A minibinder for a TfoX C-terminal domain protein

The site on this TfoX C-terminal domain-containing protein from Planctomycetota poses a problem of mixed chemistry. Its helices display valine, leucine, isoleucine and methionine close to glutamate, lysine and arginine, so a binder has to cover nonpolar surface while leaving charged groups either water or a partner. The starting design is a 66-residue minibinder, two helices joined by a loop.

Target sequence: MPDDCTPIAQLRNLGVACERDLNAVQIYTLGDIKELGIEKTFEVLMLGRIARGARHRNGGGTTFNAVYLYALYGAVHDIDWRAIPDVKKSRFKELTARMRKEHGS

Starting binder: MRRRSRRERRRRRRRRARIEALRRRAKEFRRMQRLAARSSPNASELVEFFARLIRRADRRIRRLAQ

Backbone model:
Amino acid sequence: MPDDCTPIAQLRNLGVACERDLNAVQIYTLGDIKELGIEKTFEVLMLGRIARGARHRNGGGTTFNAVYLYALYGAVHDIDWRAIPDVKKSRFKELTARMRKEHGS
Amino acid sequence: MRRRSRRERRRRRRRRARIEALRRRAKEFRRMQRLAARSSPNASELVEFFARLIRRADRRIRRLAQ
């Protein structure tokens, strides 16, 4: 298990792009993610992308992707994002769909 | 009146650029805060999260502007 001081890009499932986006809102380490919580971290990440206009003009890429929640969950629990429990995947898809409806247009 | 050194002029320019960058960051945080307040499932917690980031940026700007 990585310790709480581990930088985001060194966590399982996460990389330099996610680290850059989270660092922009002063989330730097595994401990910062744990303190805020997985779901709130996902929301902050998505809101940052909306505020920066990161989504493609014609909607080719989606800002709200449940895979980011899977990745965050796995990073906190040191589990591959493809192997998280199915009940968690279902909940994360529901949360993502709610955010997409509220911010998606 | 003595002219400032080249080193001092470069330091002042970097400080001004840092202030401008912090102002830009604070504006982005305010935008995210408004989005969160409007329709986030965790609106009150995220509004406070961004409020803390905005206050931190404002304090840094004030310190640099002294």

All structures and binding effects described here are computed, and none is measured. Each step makes substitutions in the parent sequence, meaning the best design so far, and is compared with it. Target residues are labelled as such, and all others belong to the binder.

Step 1. With E8→A + S44→P + R60→G in place, the binder is predicted to bind about as well as the parent sequence, which is kept. E8 lies in the first helix and S44 and R60 in the second, and none of these positions holds a steady contact before or after. Proline and glycine often destabilize helices, but they appear to be tolerated here.

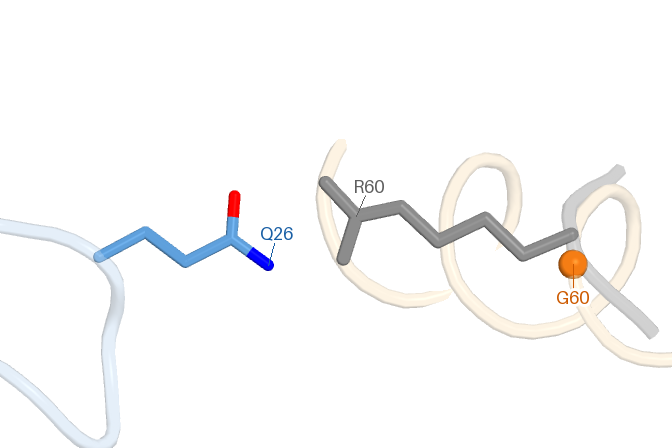
R60→G near target Q26, with the old side chain in gray, the new one in orange and the target in blue. Throughout, dashed lines are the polar contacts of just the one model drawn; the text goes by what most predictions agree on, which may be fewer bonds.

Step 2. The predicted effect of E28→D + L46→M on binding is detrimental, and both are dropped. In the first helix, E28 grazes target A51 and R52, a touch the shorter aspartate loses. In the second, M46 keeps leucine's packing against target K40 and E43 and adds target V44, while N42 stops packing against target E43. The longer methionine may disturb the neighboring loop, though either substitution could be responsible.

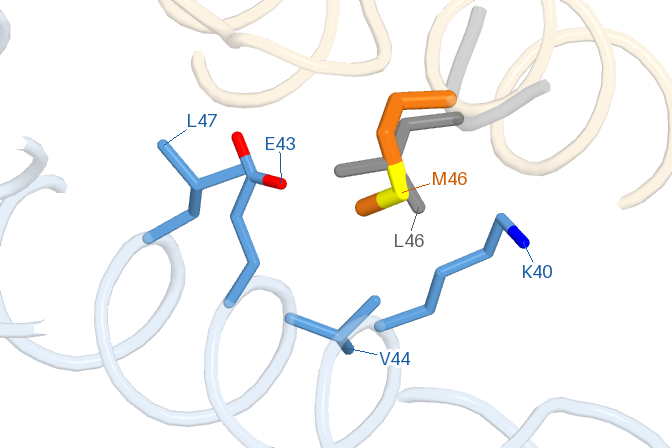
L46→M beside target K40, E43, V44 and L47.

Step 3. Following L35→I + N42→Q + R60→L, the binder is expected to bind much more weakly, so the parent sequence stands. I35, in the first helix, retains target L47 and I50 and adds target A51 and H103. In the loop, N42 lies against target K40 and hydrogen-bonds to target E43, whereas Q42 makes no lasting contact. Position 60 stays off the interface. The uncompensated loss in the loop may contribute, as may a poor fit of branched isoleucine in the helix.

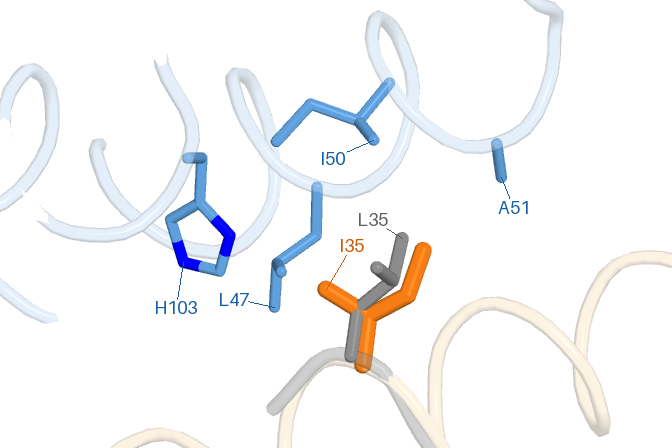
L35→I among target L47, I50, A51 and H103.

Step 4. With E28→Q + F49→E in place, predicted binding is far worse, and the pair is discarded. The variant has no reliable placement on the target, so only the old contacts can guide an explanation. E28 is marginal, but F49 reaches from the second helix into a patch formed by target V25, I27, L36 and V44. Putting a carboxylate among these nonpolar side chains is the likelier cause.

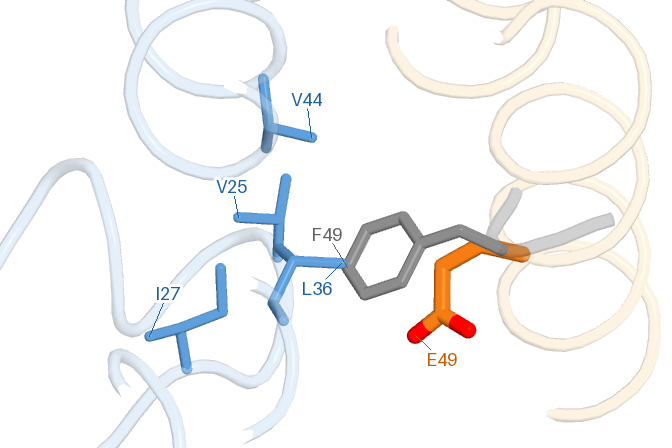
F49→E with target V25, I27, L36 and V44.

Step 5. The computed effect of P41→N + E45→G is roughly neutral, and neither is carried forward. Loop residue P41 rests on target M99, while N41 only brushes target R98. Glycine at 45, in the second helix, gives up most of the contact with target K40. Elsewhere S39 gains a hydrogen bond to target E102 and N42 loses its packing against target E43, so gains and losses may cancel.

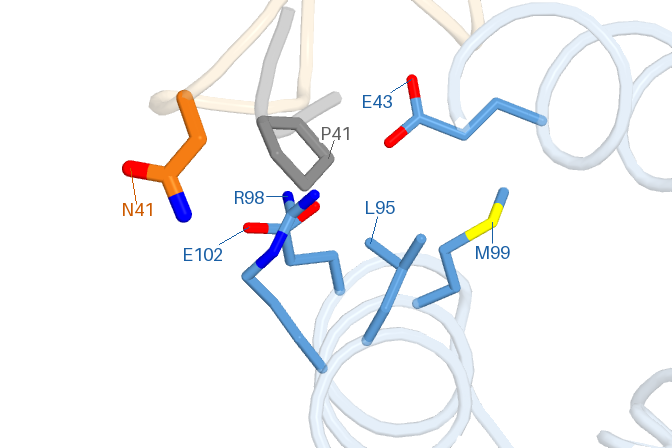
P41→N near target E43, L95, R98, M99 and E102.

Step 6. Following E28→Y + N42→E, the binder is predicted to bind about as strongly as before, and the parent sequence stays. Y28 reaches target V25 and hydrogen-bonds to target R52. E42 loses asparagine's bond to target E43, perhaps through like-charge repulsion, and just skims target K40. M32 and F50 trade nonpolar partners, and F49 loses target V44. A gain at 28 could be masking a loss at 42.

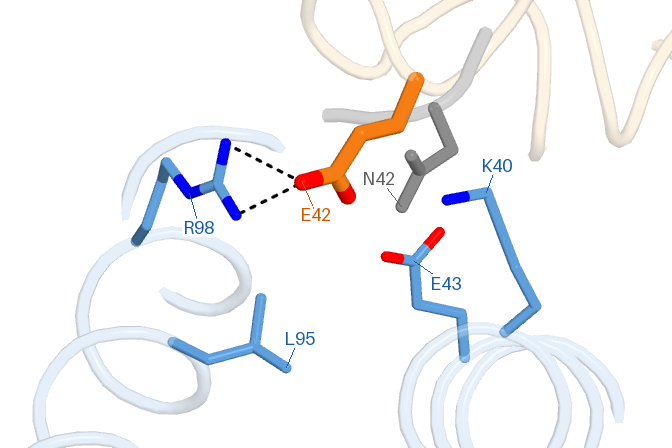
N42→E with target K40, E43, L95 and R98.

Step 7. With A36→V + S39→Y + P41→K in place, the binder is modelled to bind far worse, and the set is rejected. No dependable complex emerges. In the parent sequence, A36 of the first helix lightly touches target L47, S39 in the loop hydrogen-bonds to target H103 and the backbone of target E102, and P41 meets target M99. Enlarging all three may crowd the turn, but the cause cannot be assigned to any one.

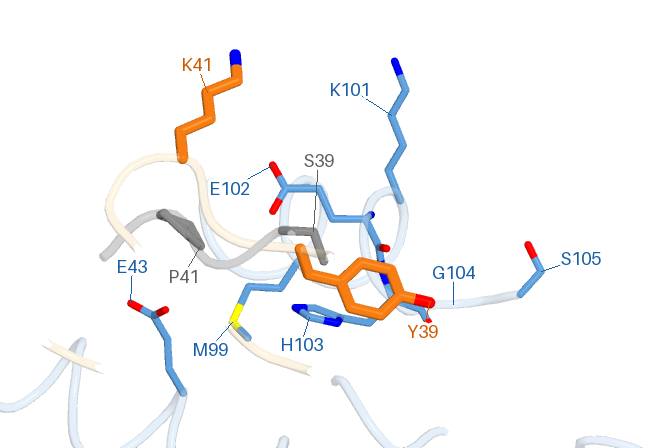
S39→Y + P41→K laid onto the parent's pose, near target E43, M99, E102 and H103.

Step 8. The predicted effect of R25→L + L46→F is strongly detrimental, and the parent sequence is retained. The variant's position on the target is uncertain. R25, in the first helix, hydrogen-bonds to the backbone of target A24, which a leucine side chain cannot do. L46 sits against target K40 and E43, where a phenyl ring may be too bulky. Either change could account for the loss.

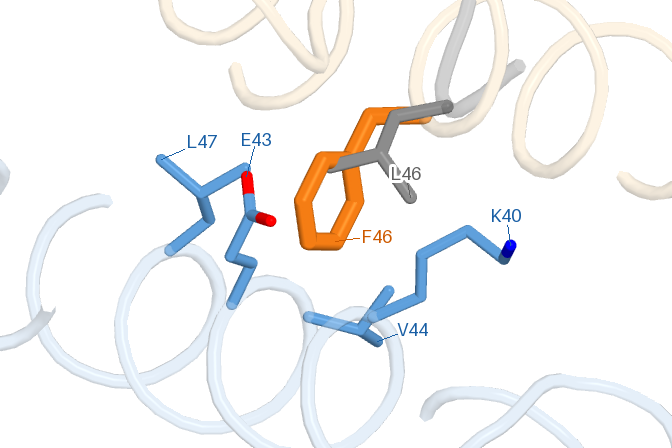
L46→F laid onto the parent's pose, beside target K40, E43, V44 and L47.

Step 9. Following S39→Y + L53→F, expected binding is about unchanged, and neither is adopted. Y39 lies against target E102 and H103 without serine's hydrogen bonds. In the second helix, F53 keeps target Q26 but loses target V25, while F29 picks up target Q26 and L46 picks up target V44. Serine's bonds therefore seem replaceable, and tyrosine alone is unlikely to explain step 7.

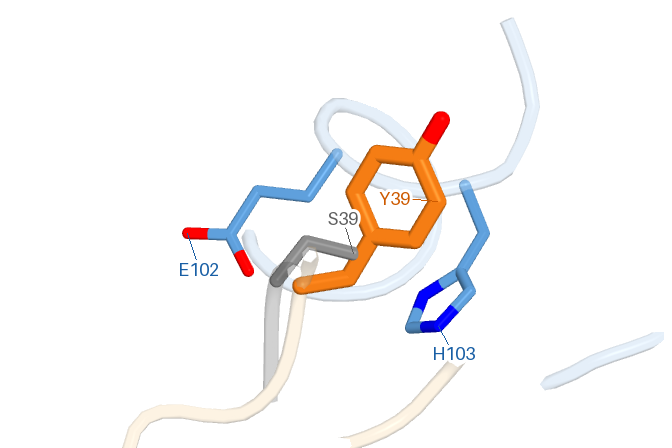
S39→Y beside target E102 and H103.

Step 10. With P41→N in place, the binder is predicted to bind better, and this becomes the parent sequence. Asparagine exchanges proline's contact with target M99 for a hydrogen bond to target E43. S40 also gains a bond to target E102, although N42 no longer packs against target E43. The benefit belongs to this one substitution, and may come from a freer loop offering donors to the glutamates. Its neutral showing in step 5 suggests that E45→G carries a cost.

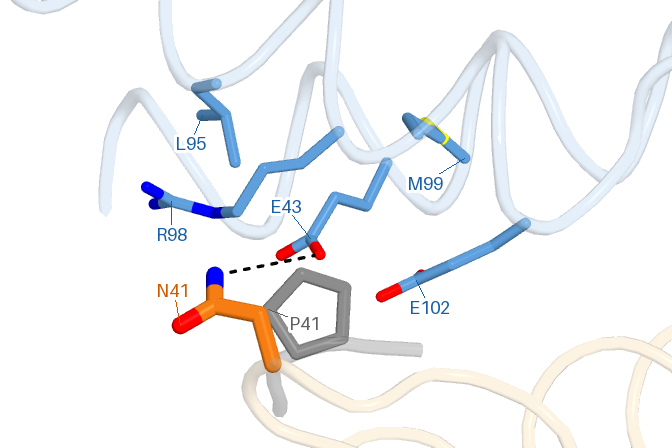
P41→N with target E43, L95, R98, M99 and E102.

Step 11. The modelled effect of E8→S + R14→T + S39→I is a large loss of binding, and all three are dropped. The variant cannot be placed with confidence. E8 and R14 lie off the interface in the first helix, and S39 now only grazes target E102 and H103, so lost contacts do not explain the result. Branching close to the backbone might strain the loop at 39 or the helix at 14.

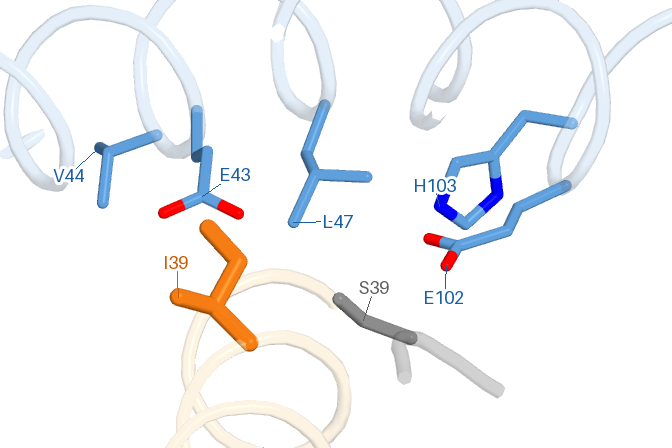
S39→I laid onto the parent's pose, with target E43, V44, L47, E102 and H103.

Step 12. Following R6→Q, the binder is computed to bind about as strongly as before, and the parent sequence is unchanged. Neither side chain engages the target from this early part of the first helix, so the positive charge appears to matter little.

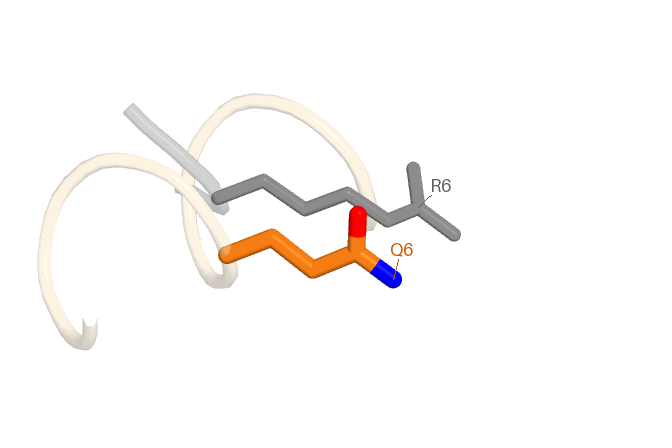
R6→Q, with no target residue close enough to be drawn.

Step 13. With F50→V + L53→A in place, predicted binding is worse, and the pair is set aside. F50, in the second helix, covers target V44 and L47, and valine reaches neither. A53 makes a backbone hydrogen bond to target Q26 but gives up leucine's packing against target V25 and Q26. R25 also comes close to the like charge of target R52. Reduced cover of the nonpolar surface is the simplest reading.

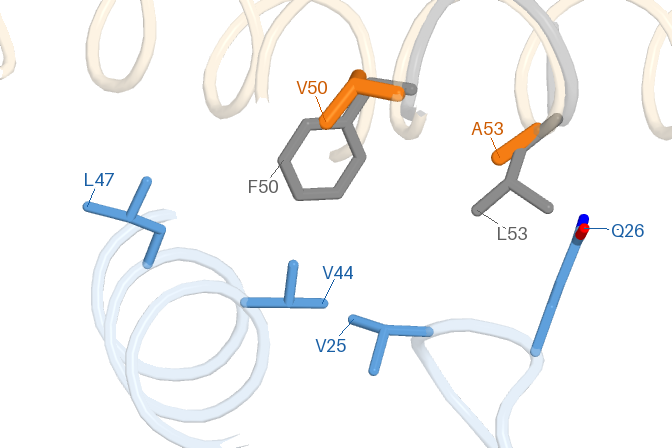
F50→V + L53→A facing target V25, Q26, V44 and L47.

Step 14. The expected effect of N41→L + F49→Y + R56→D is detrimental, and none is kept. L41 leans on target R98 instead of bonding to target E43, and S40 loses its bonds to target E102. Y49 keeps target L36 and V44 and hydrogen-bonds to the backbone of target V25, but loses target I27. Farther along the second helix, R56 both packs against and hydrogen-bonds to target Q26, which the short aspartate scarcely reaches. Any of these losses could matter.

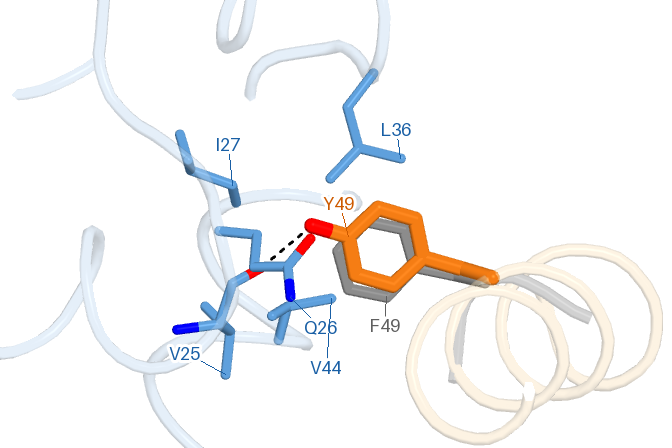
F49→Y among target V25, Q26, I27, L36 and V44.

Step 15. Following E28→W + N41→I + N42→Y, the binder is predicted to bind more strongly, and all three enter the parent sequence. W28 extends the contact with target R52 to target A51. I41 packs against target L95 and M99 while bonding to target E43 through its backbone. Y42 gives up asparagine's bond to target E43 and lies along target E39 and K40, and S40 switches its bonding from target E102 to target E43. Together they plausibly bury more surface while keeping that glutamate paired.

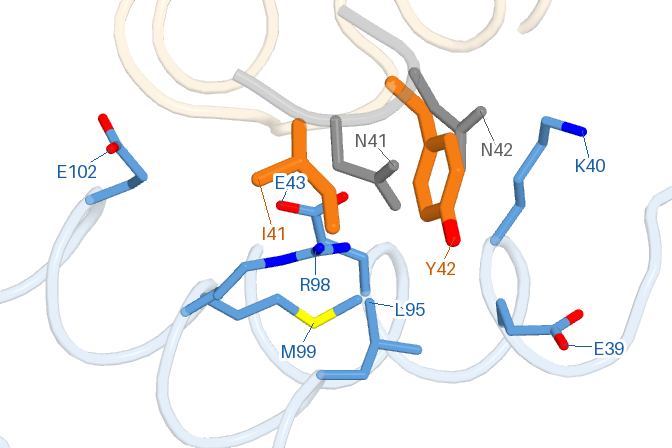
N41→I + N42→Y with target E39, K40, E43, L95, R98, M99 and E102.

Step 16. With M32→A + L46→V in place, the binder is modelled to bind better, and both are carried forward. M32, in the first helix, spans target V25, L47 and G48, whereas alanine touches only target L47. V46 keeps target K40 and releases target E43 and V44. Meanwhile L35 gains target L47, and S39 bonds to target E102. The substituted residues' own contacts do not explain the gain, but smaller side chains may let the helices settle more comfortably.

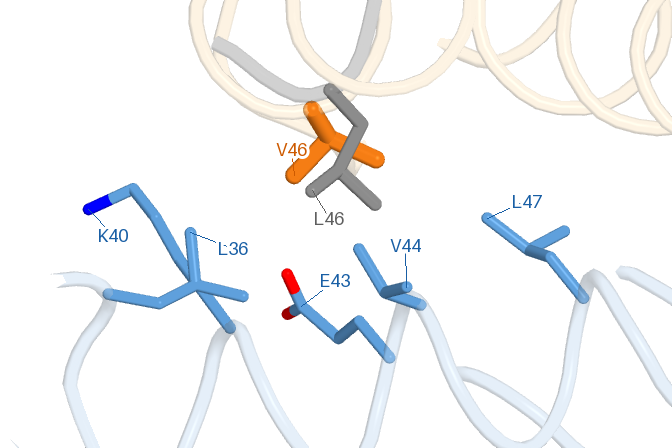
L46→V near target L36, K40, E43, V44 and L47.

Step 17. The predicted effect of Y42→N + F49→Y + R56→E is unfavorable, and the parent sequence stands. In this parent, Y42 has shifted to lie among target E43, L47, M99 and H103, with a hydrogen bond to the histidine. Asparagine leaves that site for target K40 and E43. Y49 again bonds to the backbone of target V25 and loses target I27, and E56 loses arginine's hold on target Q26. The echo of step 14 casts suspicion on 49 and 56 without separating them.

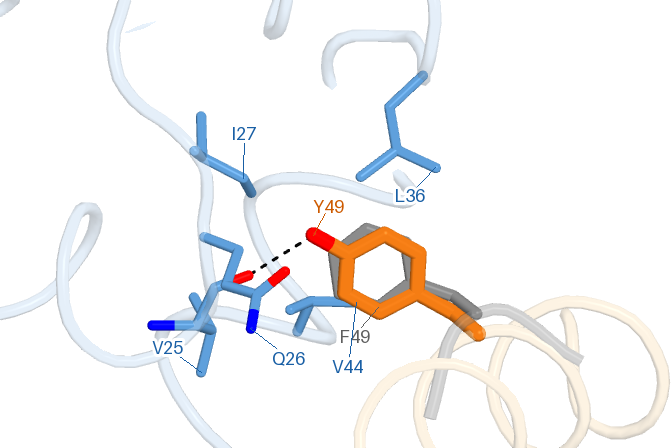
F49→Y with target V25, Q26, I27, L36 and V44.

Step 18. Following F29→I + L35→W, the binder is expected to bind more weakly, and both are rejected. I29 loses the contact that phenylalanine makes from the first helix to target V25. W35 keeps target I50 but trades target L47 for target A51. New contacts from W28 to target A24 and V25, and from R25 to the target backbone, apparently do not make up for the changed packing.

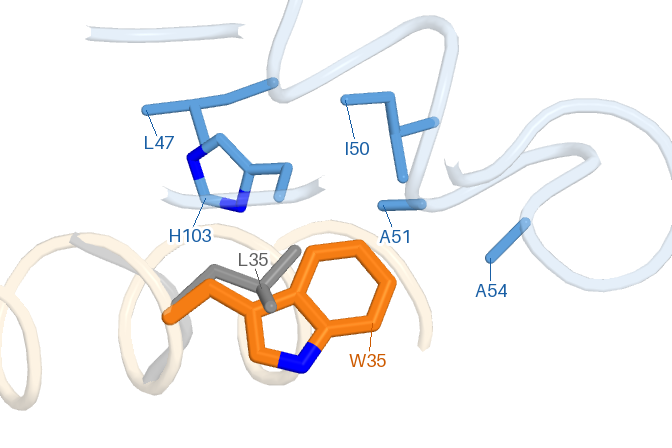
L35→W beside target L47, I50, A51, A54 and H103.

The best design is the one from step 16, which differs from the start by E28→W + M32→A + P41→I + N42→Y + L46→V. It is predicted to bind far better than the starting binder, and its interface is modelled with confidence.

Final binder: MRRRSRRERRRRRRRRARIEALRRRAKWFRRAQRLAARSSIYASEVVEFFARLIRRADRRIRRLAQ

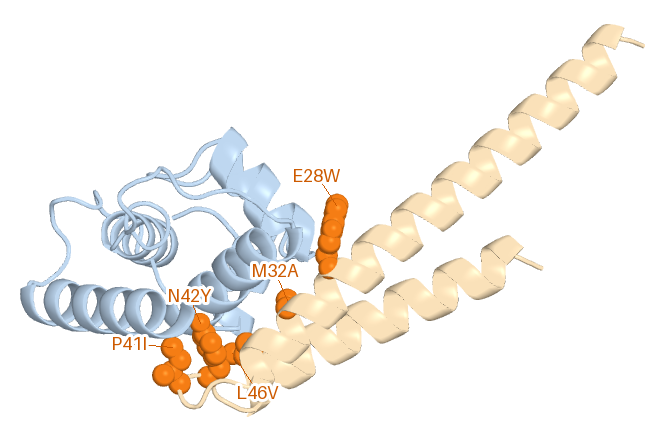
The final complex, with the target in pale blue, the binder in pale orange and the side chains that differ from the start as orange spheres.

The predictions favor a nonpolar core, with F49 on target V25, I27, L36 and V44, F50 on target V44 and L47, F29 and L53 on target V25, and L35 on target L47 and I50. Alongside these large residues, they favor the smaller pair A32 and V46. In the loop, they favor isoleucine at 41 with tyrosine at 42, covering target M99 and reaching target H103, while S39 bonds to target E102. At the rim, the favored design sets W28 against target R52 and E45 against target K40, with long hydrogen-bond donors at 31 and 56 for the backbone of target A51 and for target Q26.

Most warnings come from combined substitutions and so remain tentative. The predictions disfavor designs with a charge or hydroxyl at 49, smaller residues at 29, 50 and 53, an acid at 56, a longer or bulkier residue at 46, isoleucine or tryptophan at 35, or bulk added at 36, 39 and 41 together.